Interviewer: The target is the dipicolinate synthase subunit A N-terminal domain-containing protein from Eubacteriales, and the binder is a nanobody, each numbered sequentially along its chain.
Target sequence: MNNISVAVVGGDLRFVRLCKILCDKGFDTWVFGITHPDIPKGAHIATSLEDLKVCQYVVGPIPFTRDGKNLFTPLGNTSISIEMFIENVSHAYLCLSVIKEDMKKLFEKYNLHYIDLMEMDEVAILNAMDTKMHMALHHIP
Starting nanobody: QVQLQESGGGLVQAGGSLRLSCAASGSTLSDYFVTWYRQAPGKQREWVATMNSKGGPLYASSVEGRFTLSRDNAKNTVYLQMNSLKPEDTAVYYCNLVGIIASYWGQGTQVTVSS
The structures and binding changes discussed here are a computer model's predictions, not observations.
The first mutant carries phenylalanine 33 to asparagine, in CDR1, and glycine 99 to asparagine, in CDR3. Any predicted binding penalty from this pair?

Designer: In the starting nanobody, Phe33 packs against the target's His91, Ala92, Tyr93 and His113, while the backbone of Gly99 hydrogen-bonds to the target's Tyr57. The predicted penalty is none; the pair is a bonus, and this mutant becomes the baseline. Asn33 now hydrogen-bonds to the backbone of His91 and still packs on Tyr93. Asn99 keeps the bond to Tyr57 and adds packing on Tyr93. Polar side chains plausibly suit this mixed surface, but the pair doesn't show which edit matters more.

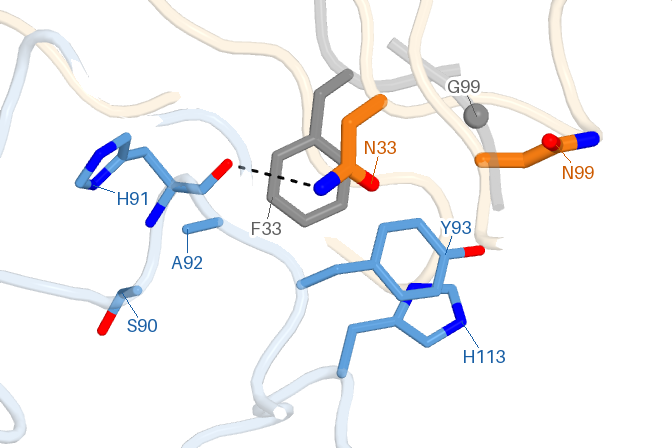
Phenylalanine 33 to asparagine and glycine 99 to asparagine, with old side chains in gray, new ones in orange and the target's Ser90, His91, Ala92, Tyr93 and His113 in blue. Here and below, any dashes link polar atoms that lie close in one sampled model; the discussion ignores those that don't recur across predictions.

Interviewer: Next, asparagine 99 to aspartate. How does this edit affect the predicted favourability of binding?

Designer: Asn99 has its backbone hydrogen bond to the target's Tyr57 and its packing on Tyr93. Predicted favourability goes down, so the baseline stays. Asp99 keeps the backbone bond but loses the packing. The two side chains are nearly the same size, so the added negative charge is the likely culprit.

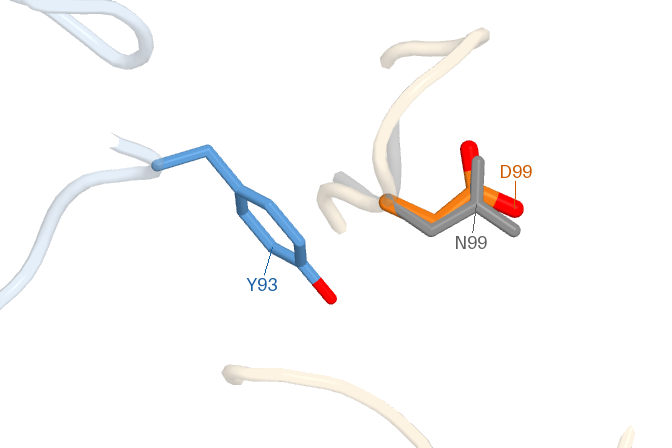
Asparagine 99 to aspartate, beside the target's Tyr93.

Interviewer: Now asparagine 33 to isoleucine, together with asparagine 99 to glutamine. Is the predicted binding stronger than the baseline's?

Designer: In the baseline, Asn33 bonds to the backbone of the target's His91 and packs on Tyr93; Asn99 holds Tyr57 and Tyr93 as before. No, the predicted binding weakens, and the baseline is kept. Ile33 packs broadly, on His91, Ala92, Tyr93 and His113, but gives up the hydrogen bond. Gln99 makes only marginal contact with Tyr57, Tyr93 and Lys132. Greasy contact at 33 apparently doesn't make up for the lost polar contacts, though the edits aren't separated.

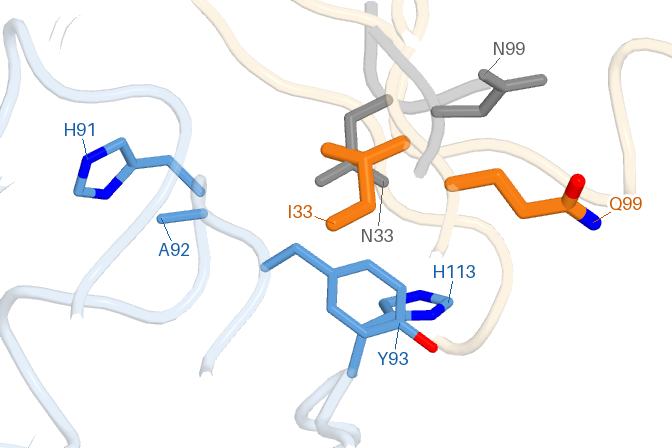
Asparagine 33 to isoleucine and asparagine 99 to glutamine, with the target's His91, Ala92, Tyr93 and His113.

Interviewer: Moving to CDR2: serine 53 to threonine with lysine 54 to phenylalanine. In your view, is this mutant a predicted gain or a loss?

Designer: Ser53 hydrogen-bonds to the target's His113, and Lys54 lies against Asn111 and His113. Seemingly a loss, and a large one by prediction; the baseline stands. The model finds no reliable placement for the mutant, so its new contacts can't be read. Phenylalanine removes the lysine's positive charge and polarity beside two polar target residues, which may be the trouble, but threonine 53 could contribute.

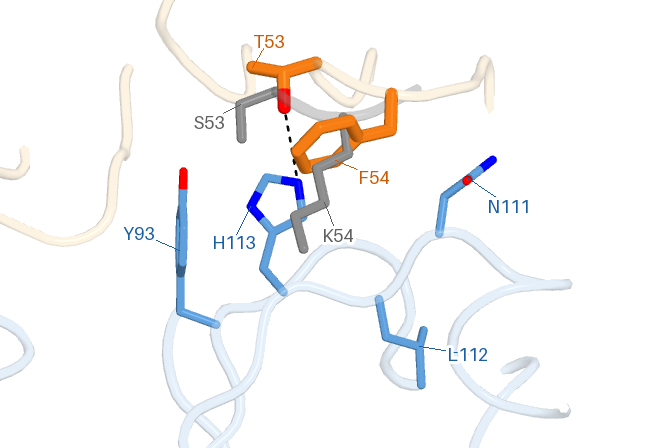
Lysine 54 to phenylalanine and serine 53 to threonine, near the target's Tyr93, Asn111, Leu112 and His113.

Interviewer: Back to CDR1, with asparagine 33 to tyrosine alone. Any predicted penalty here?

Designer: Asn33 is still the residue bonding to the backbone of the target's His91 and packing on Tyr93. Yes, a heavy predicted penalty, and the baseline doesn't change. Again the model gives no dependable pose. Tyrosine is much larger than asparagine and may not fit among the present neighbours, even though the starting nanobody accommodates a phenylalanine there.

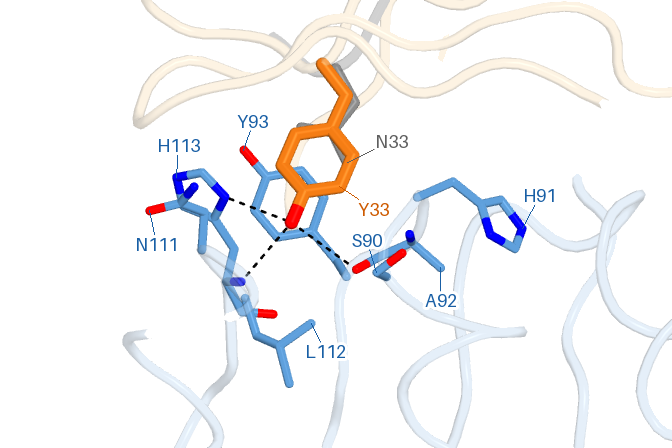
Asparagine 33 to tyrosine, near the target's Ser90, His91, Ala92, Tyr93, Asn111, Leu112 and His113.

Interviewer: What about asparagine 99 to tyrosine? Where does the predicted favourability go?

Designer: Asn99 contributes the backbone bond to the target's Tyr57 and the packing on Tyr93. Favourability goes down sharply in the prediction, so the baseline holds. The mutant's placement is too uncertain to interpret. Size is the likely problem: this spot takes asparagine, and a large aromatic ring probably crowds it.

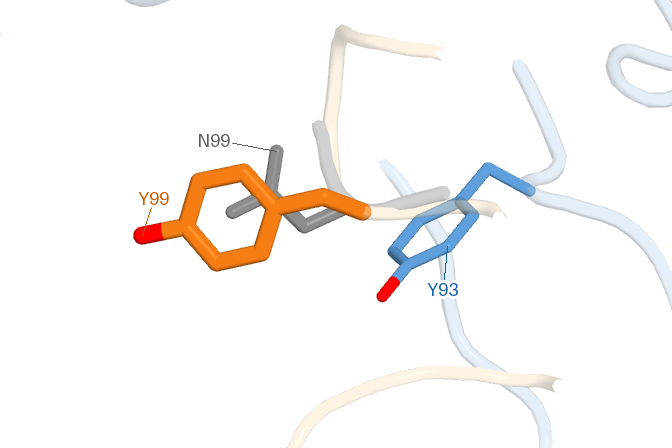
Asparagine 99 to tyrosine, beside the target's Tyr93.

Interviewer: Next, lysine 54 to aspartate in CDR2 with isoleucine 100 to leucine in CDR3. Does the model expect stronger binding than the baseline's?

Designer: Lys54 packs on the target's Asn111 and His113, and Ile100 packs on Tyr93, Ile115 and Ala128. No, predicted binding weakens greatly, and the baseline remains. No trustworthy pose emerges. Aspartate reverses the charge at 54, a far more drastic change than isoleucine to leucine, so it is the likelier cause, but this mutant can't prove it.

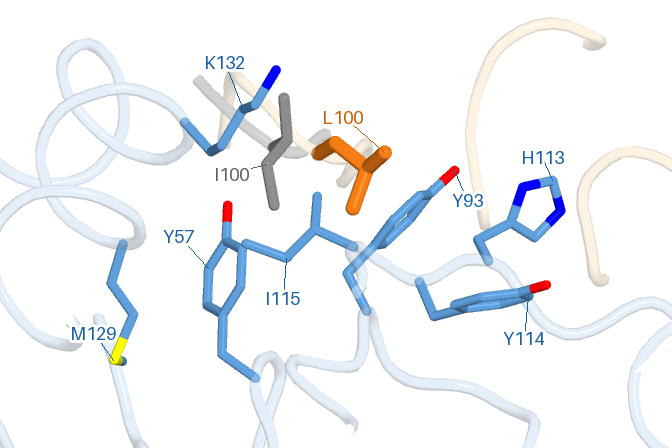
Isoleucine 100 to leucine, with the target's Tyr57, Tyr93, His113, Tyr114, Ile115, Met129 and Lys132.

Interviewer: Two more CDR3 edits together: asparagine 96 to histidine and isoleucine 101 to aspartate. A predicted gain or a loss, would you say?

Designer: Asn96 hydrogen-bonds to the target's Gln56. Ile101 packs on Ala128 and shares a backbone-to-backbone hydrogen bond with it. Seemingly a loss, again a large predicted one, and the baseline is unchanged. The mutant's pose is unreliable. Putting a negative charge where a greasy side chain meets an alanine is a plausible reason, with the histidine's share unknown.

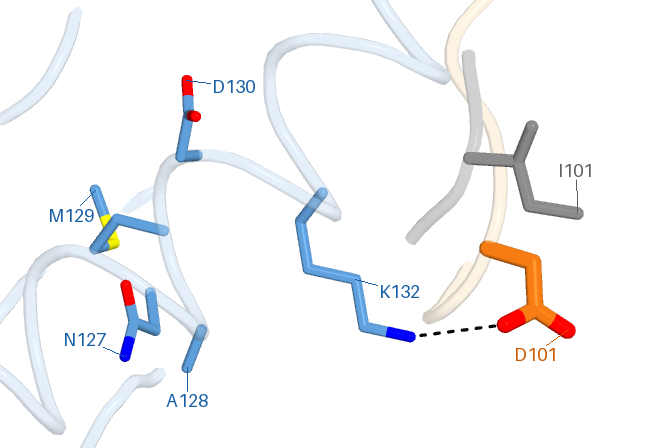
Isoleucine 101 to aspartate, with the target's Asn127, Ala128, Met129, Asp130 and Lys132.

Interviewer: Then serine 103 to tyrosine, near the end of CDR3. Any predicted penalty?

Designer: Ser103 only grazes the target's Asn3 and Ile4. No penalty; it's a predicted bonus, and this mutant becomes the baseline. Tyr103 packs on Ile4, Phe27 and Tyr57. Elsewhere, the binder's Tyr37 gains a hydrogen bond to Gln56, while Arg45, Asn52 and Trp105 each lose a bond to the target's backbone. The large aromatic side chain probably pays for those losses by covering greasy surface that serine leaves bare.

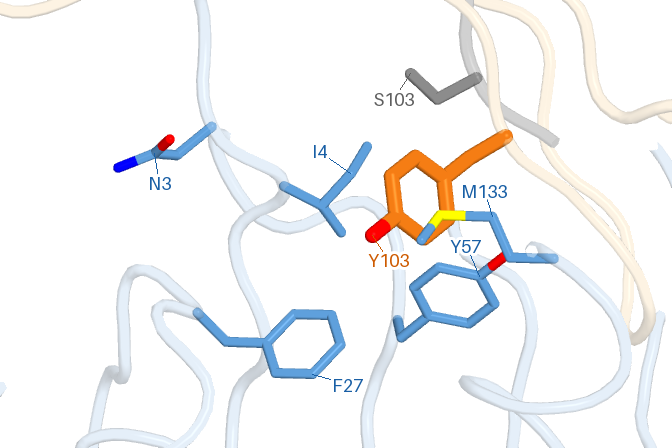
Serine 103 to tyrosine, with the target's Asn3, Ile4, Phe27, Tyr57 and Met133.

Interviewer: With Tyr103 in place, valine 98 to phenylalanine and isoleucine 100 to leucine. How does predicted favourability respond?

Designer: Val98 packs on the target's Gln56 and Tyr57, and Ile100 on Tyr93 and Ile115. Favourability goes down in the prediction, so the baseline stays. Oddly, the contacts look richer: Phe98 also reaches Ala92 and Tyr93, and Leu100 adds Ala128 and a backbone bond with Met129. One loss is the backbone bond from the binder's Ala102 to Tyr57. The contacts don't really explain the result; more touching isn't automatically better binding.

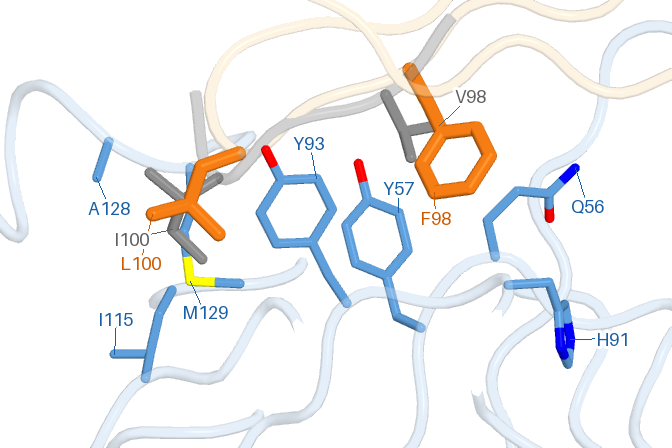
Isoleucine 100 to leucine and valine 98 to phenylalanine, with the target's Gln56, Tyr57, His91, Tyr93, Ile115, Ala128 and Met129.

Interviewer: Tyrosine 103 to phenylalanine, then. Is stronger binding predicted than the baseline's?

Designer: Tyr103 packs on the target's Ile4, Phe27 and Tyr57. No, predicted binding weakens, and tyrosine stays. Phe103 packs on the same three residues, so the missing hydroxyl is the obvious difference. Its polarity seems to help, although the model shows it making no hydrogen bond to the target.

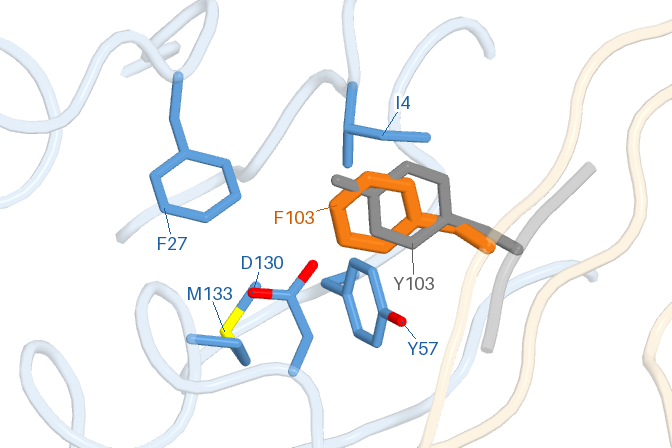
Tyrosine 103 to phenylalanine, with the target's Ile4, Phe27, Tyr57, Asp130 and Met133.

Interviewer: Isoleucine 101 to leucine, on its own. Gain or loss, on the predictions?

Designer: In this baseline Ile101 touches the target's Met129 only lightly. Seemingly neither; a predicted wash, and isoleucine is retained. Leu101 packs on Ala128 and its backbone hydrogen-bonds to Thr131, yet these additions bring no predicted benefit, and the contacts don't say why. The two side chains are alike in size and greasiness, which fits a neutral swap.

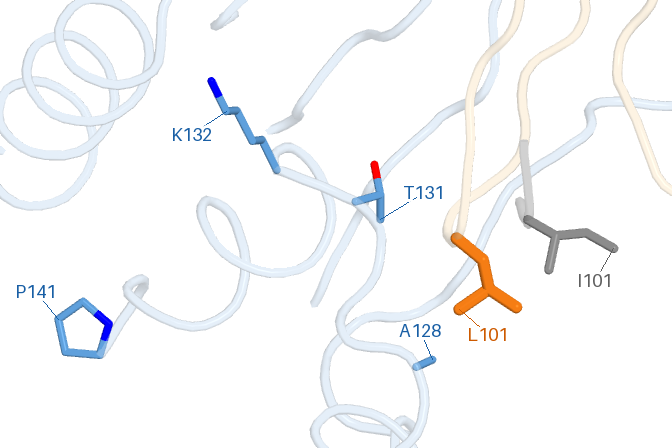
Isoleucine 101 to leucine, with the target's Ala128, Thr131, Lys132 and Pro141.

Interviewer: Leucine 58 to arginine in CDR2, paired with isoleucine 101 to proline. Any predicted penalty?

Designer: Leu58 packs on the target's Ser90, and Ile101 lightly touches Met129. Yes, a severe predicted penalty, so the baseline stands. The model can't place this mutant with confidence. Arginine brings both bulk and charge to 58, a reasonable suspect, but proline may be equally to blame.

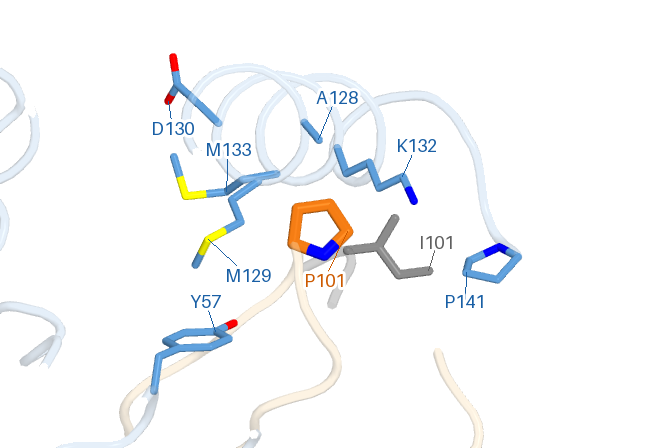
Isoleucine 101 to proline, laid onto the earlier design's pose, with the target's Tyr57, Ala128, Met129, Asp130, Lys132, Met133 and Pro141.

Interviewer: The same leucine 58 to arginine, now with valine 98 to threonine. Which way does predicted favourability move?

Designer: Leu58 sits on the target's Ser90, and Val98 on Gln56 and Tyr57. It goes down, by a large predicted margin, and the baseline is kept. Once more the pose is unreliable. Threonine is close to valine in size but more polar, which may suit the packing on Tyr57 less well; arginine 58 clouds the reading.

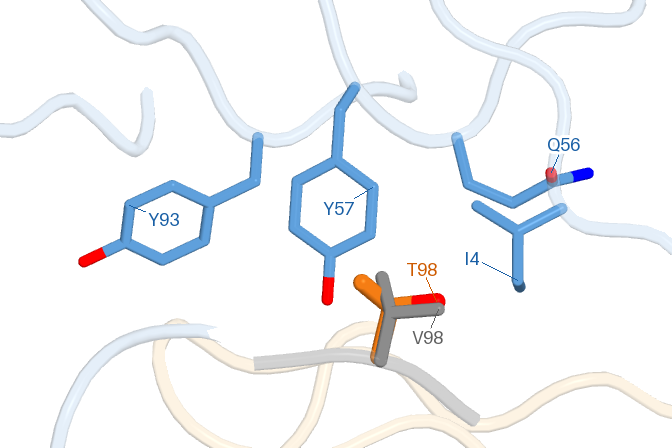
Valine 98 to threonine, with the target's Ile4, Gln56, Tyr57 and Tyr93.

Interviewer: Now two trims: threonine 35 to serine in CDR1 and leucine 58 to alanine in CDR2. Is stronger binding predicted than the baseline's?

Designer: Thr35 makes slight contact with the target's His91, and Leu58 packs on Ser90. Yes, stronger binding is predicted, and this mutant becomes the baseline. Ser35 and Ala58 themselves touch little. Around them, though, the binder's Thr50 gains a hydrogen bond to the backbone of His91, and Asn33 and Asn99 both pack on Tyr93; Lys54 loses its packing on Asn111. Less bulk may let the neighbours settle better, with credit shared between the edits.

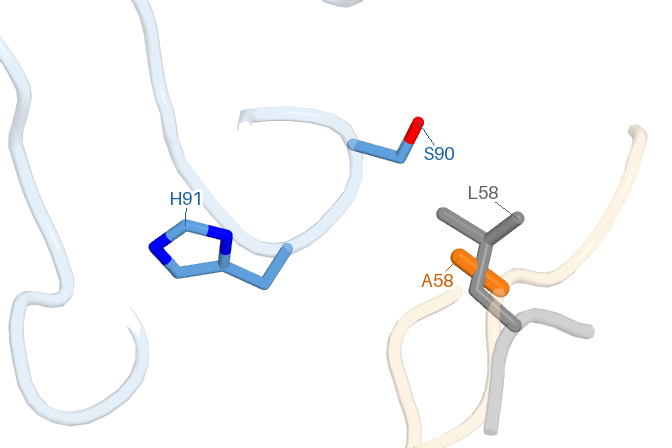
Leucine 58 to alanine, with the target's Ser90 and His91.

Interviewer: Serine 53 to lysine along with asparagine 99 to histidine. A predicted gain or a loss?

Designer: Ser53 barely meets the target's His113, while Asn99 holds Tyr57 through its backbone and packs on Tyr93. Seemingly a loss, and a large predicted one; the baseline remains. No clear pose comes out. Histidine is bulkier than asparagine, in line with the poor showing of tyrosine at 99, but lysine 53 may also do harm.

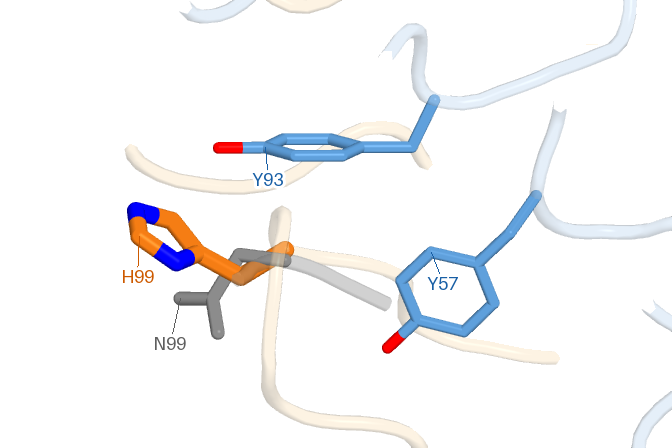
Asparagine 99 to histidine, laid onto the earlier design's pose, with the target's Tyr57 and Tyr93.

Interviewer: Proline 57 to threonine, in CDR2. Any predicted penalty from that?

Designer: Pro57 has no lasting contact with the target. No penalty; a predicted bonus, and this mutant becomes the baseline. Thr57 doesn't touch the target either. Lys54 regains packing on His113, but Asn52 loses its packing there, Tyr94 its packing on Met1 and Ile100 its packing on Ile115. The contacts don't account for the improvement.

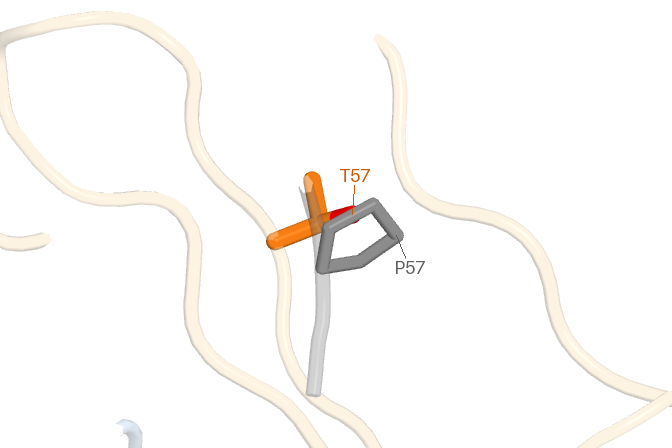
Proline 57 to threonine, at a position with no target residue close enough to draw.

Interviewer: Alanine 58 to arginine with isoleucine 101 to proline. What happens to predicted favourability?

Designer: Ala58 packs on the target's Ser90; Ile101 packs on Asn127, and its backbone hydrogen-bonds to Thr131. It goes down steeply in the prediction, so the baseline is kept. The pose can't be trusted. A large charged side chain replacing a tiny one at 58 is a likely reason, though proline 101 again comes along with it.

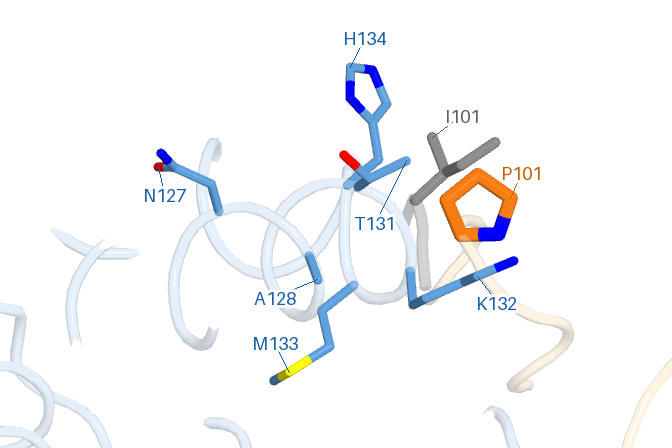
Isoleucine 101 to proline, with the target's Asn127, Ala128, Thr131, Lys132, Met133 and His134.

Interviewer: So which mutant stands as the overall best?

Designer: The one with threonine 57, which also carries Asn33, Ser35, Ala58, Asn99 and Tyr103. Its predicted binding is far stronger than the starting nanobody's.
Best design: QVQLQESGGGLVQAGGSLRLSCAASGSTLSDYNVSWYRQAPGKQREWVATMNSKGGTAYASSVEGRFTLSRDNAKNTVYLQMNSLKPEDTAVYYCNLVNIIAYYWGQGTQVTVSS

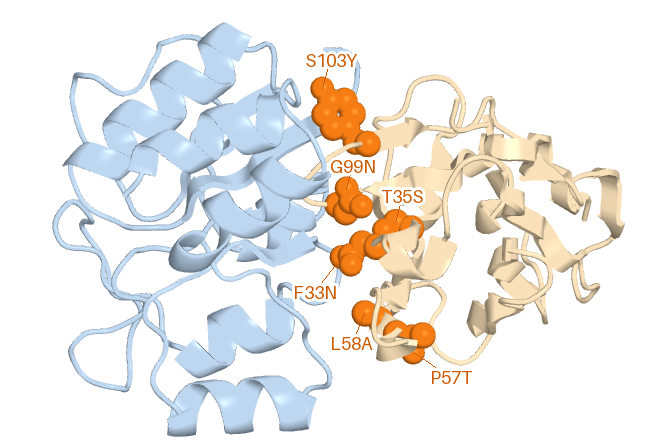
The whole complex, with the target in pale blue, the nanobody in pale orange and the side chains that differ from the start as orange spheres.

Interviewer: What does this target want from a binder?

Designer: The predictions favor a CDR3 that lies against the target's Tyr57 and Tyr93. At 99 they favor asparagine: aspartate and tyrosine each fare worse alone, and glutamine and histidine do so in company. At 98 and 100, keep valine and isoleucine; their replacements fail only in combinations, so that advice is softer. Position 101 wants a greasy side chain, isoleucine or leucine, while aspartate and proline appear only in failing pairs. Position 103 wants tyrosine, whose ring covers Ile4, Phe27 and Tyr57 and whose hydroxyl also seems to matter.

In CDR1, asparagine at 33 reaches the target's backbone near His91 and Ala92, and tyrosine there is strongly disfavored. In CDR2, the predictions favor lysine at 54, beside His113, and a small residue at 58, beside Ser90; arginine 58 fails in every pairing tried, though never tested alone. Threonine 57 helps without touching the target, so positions off the interface deserve attention too. Above all, avoid bulk at 33 and 99 and misplaced charge, and don't judge an edit by how many contacts it adds.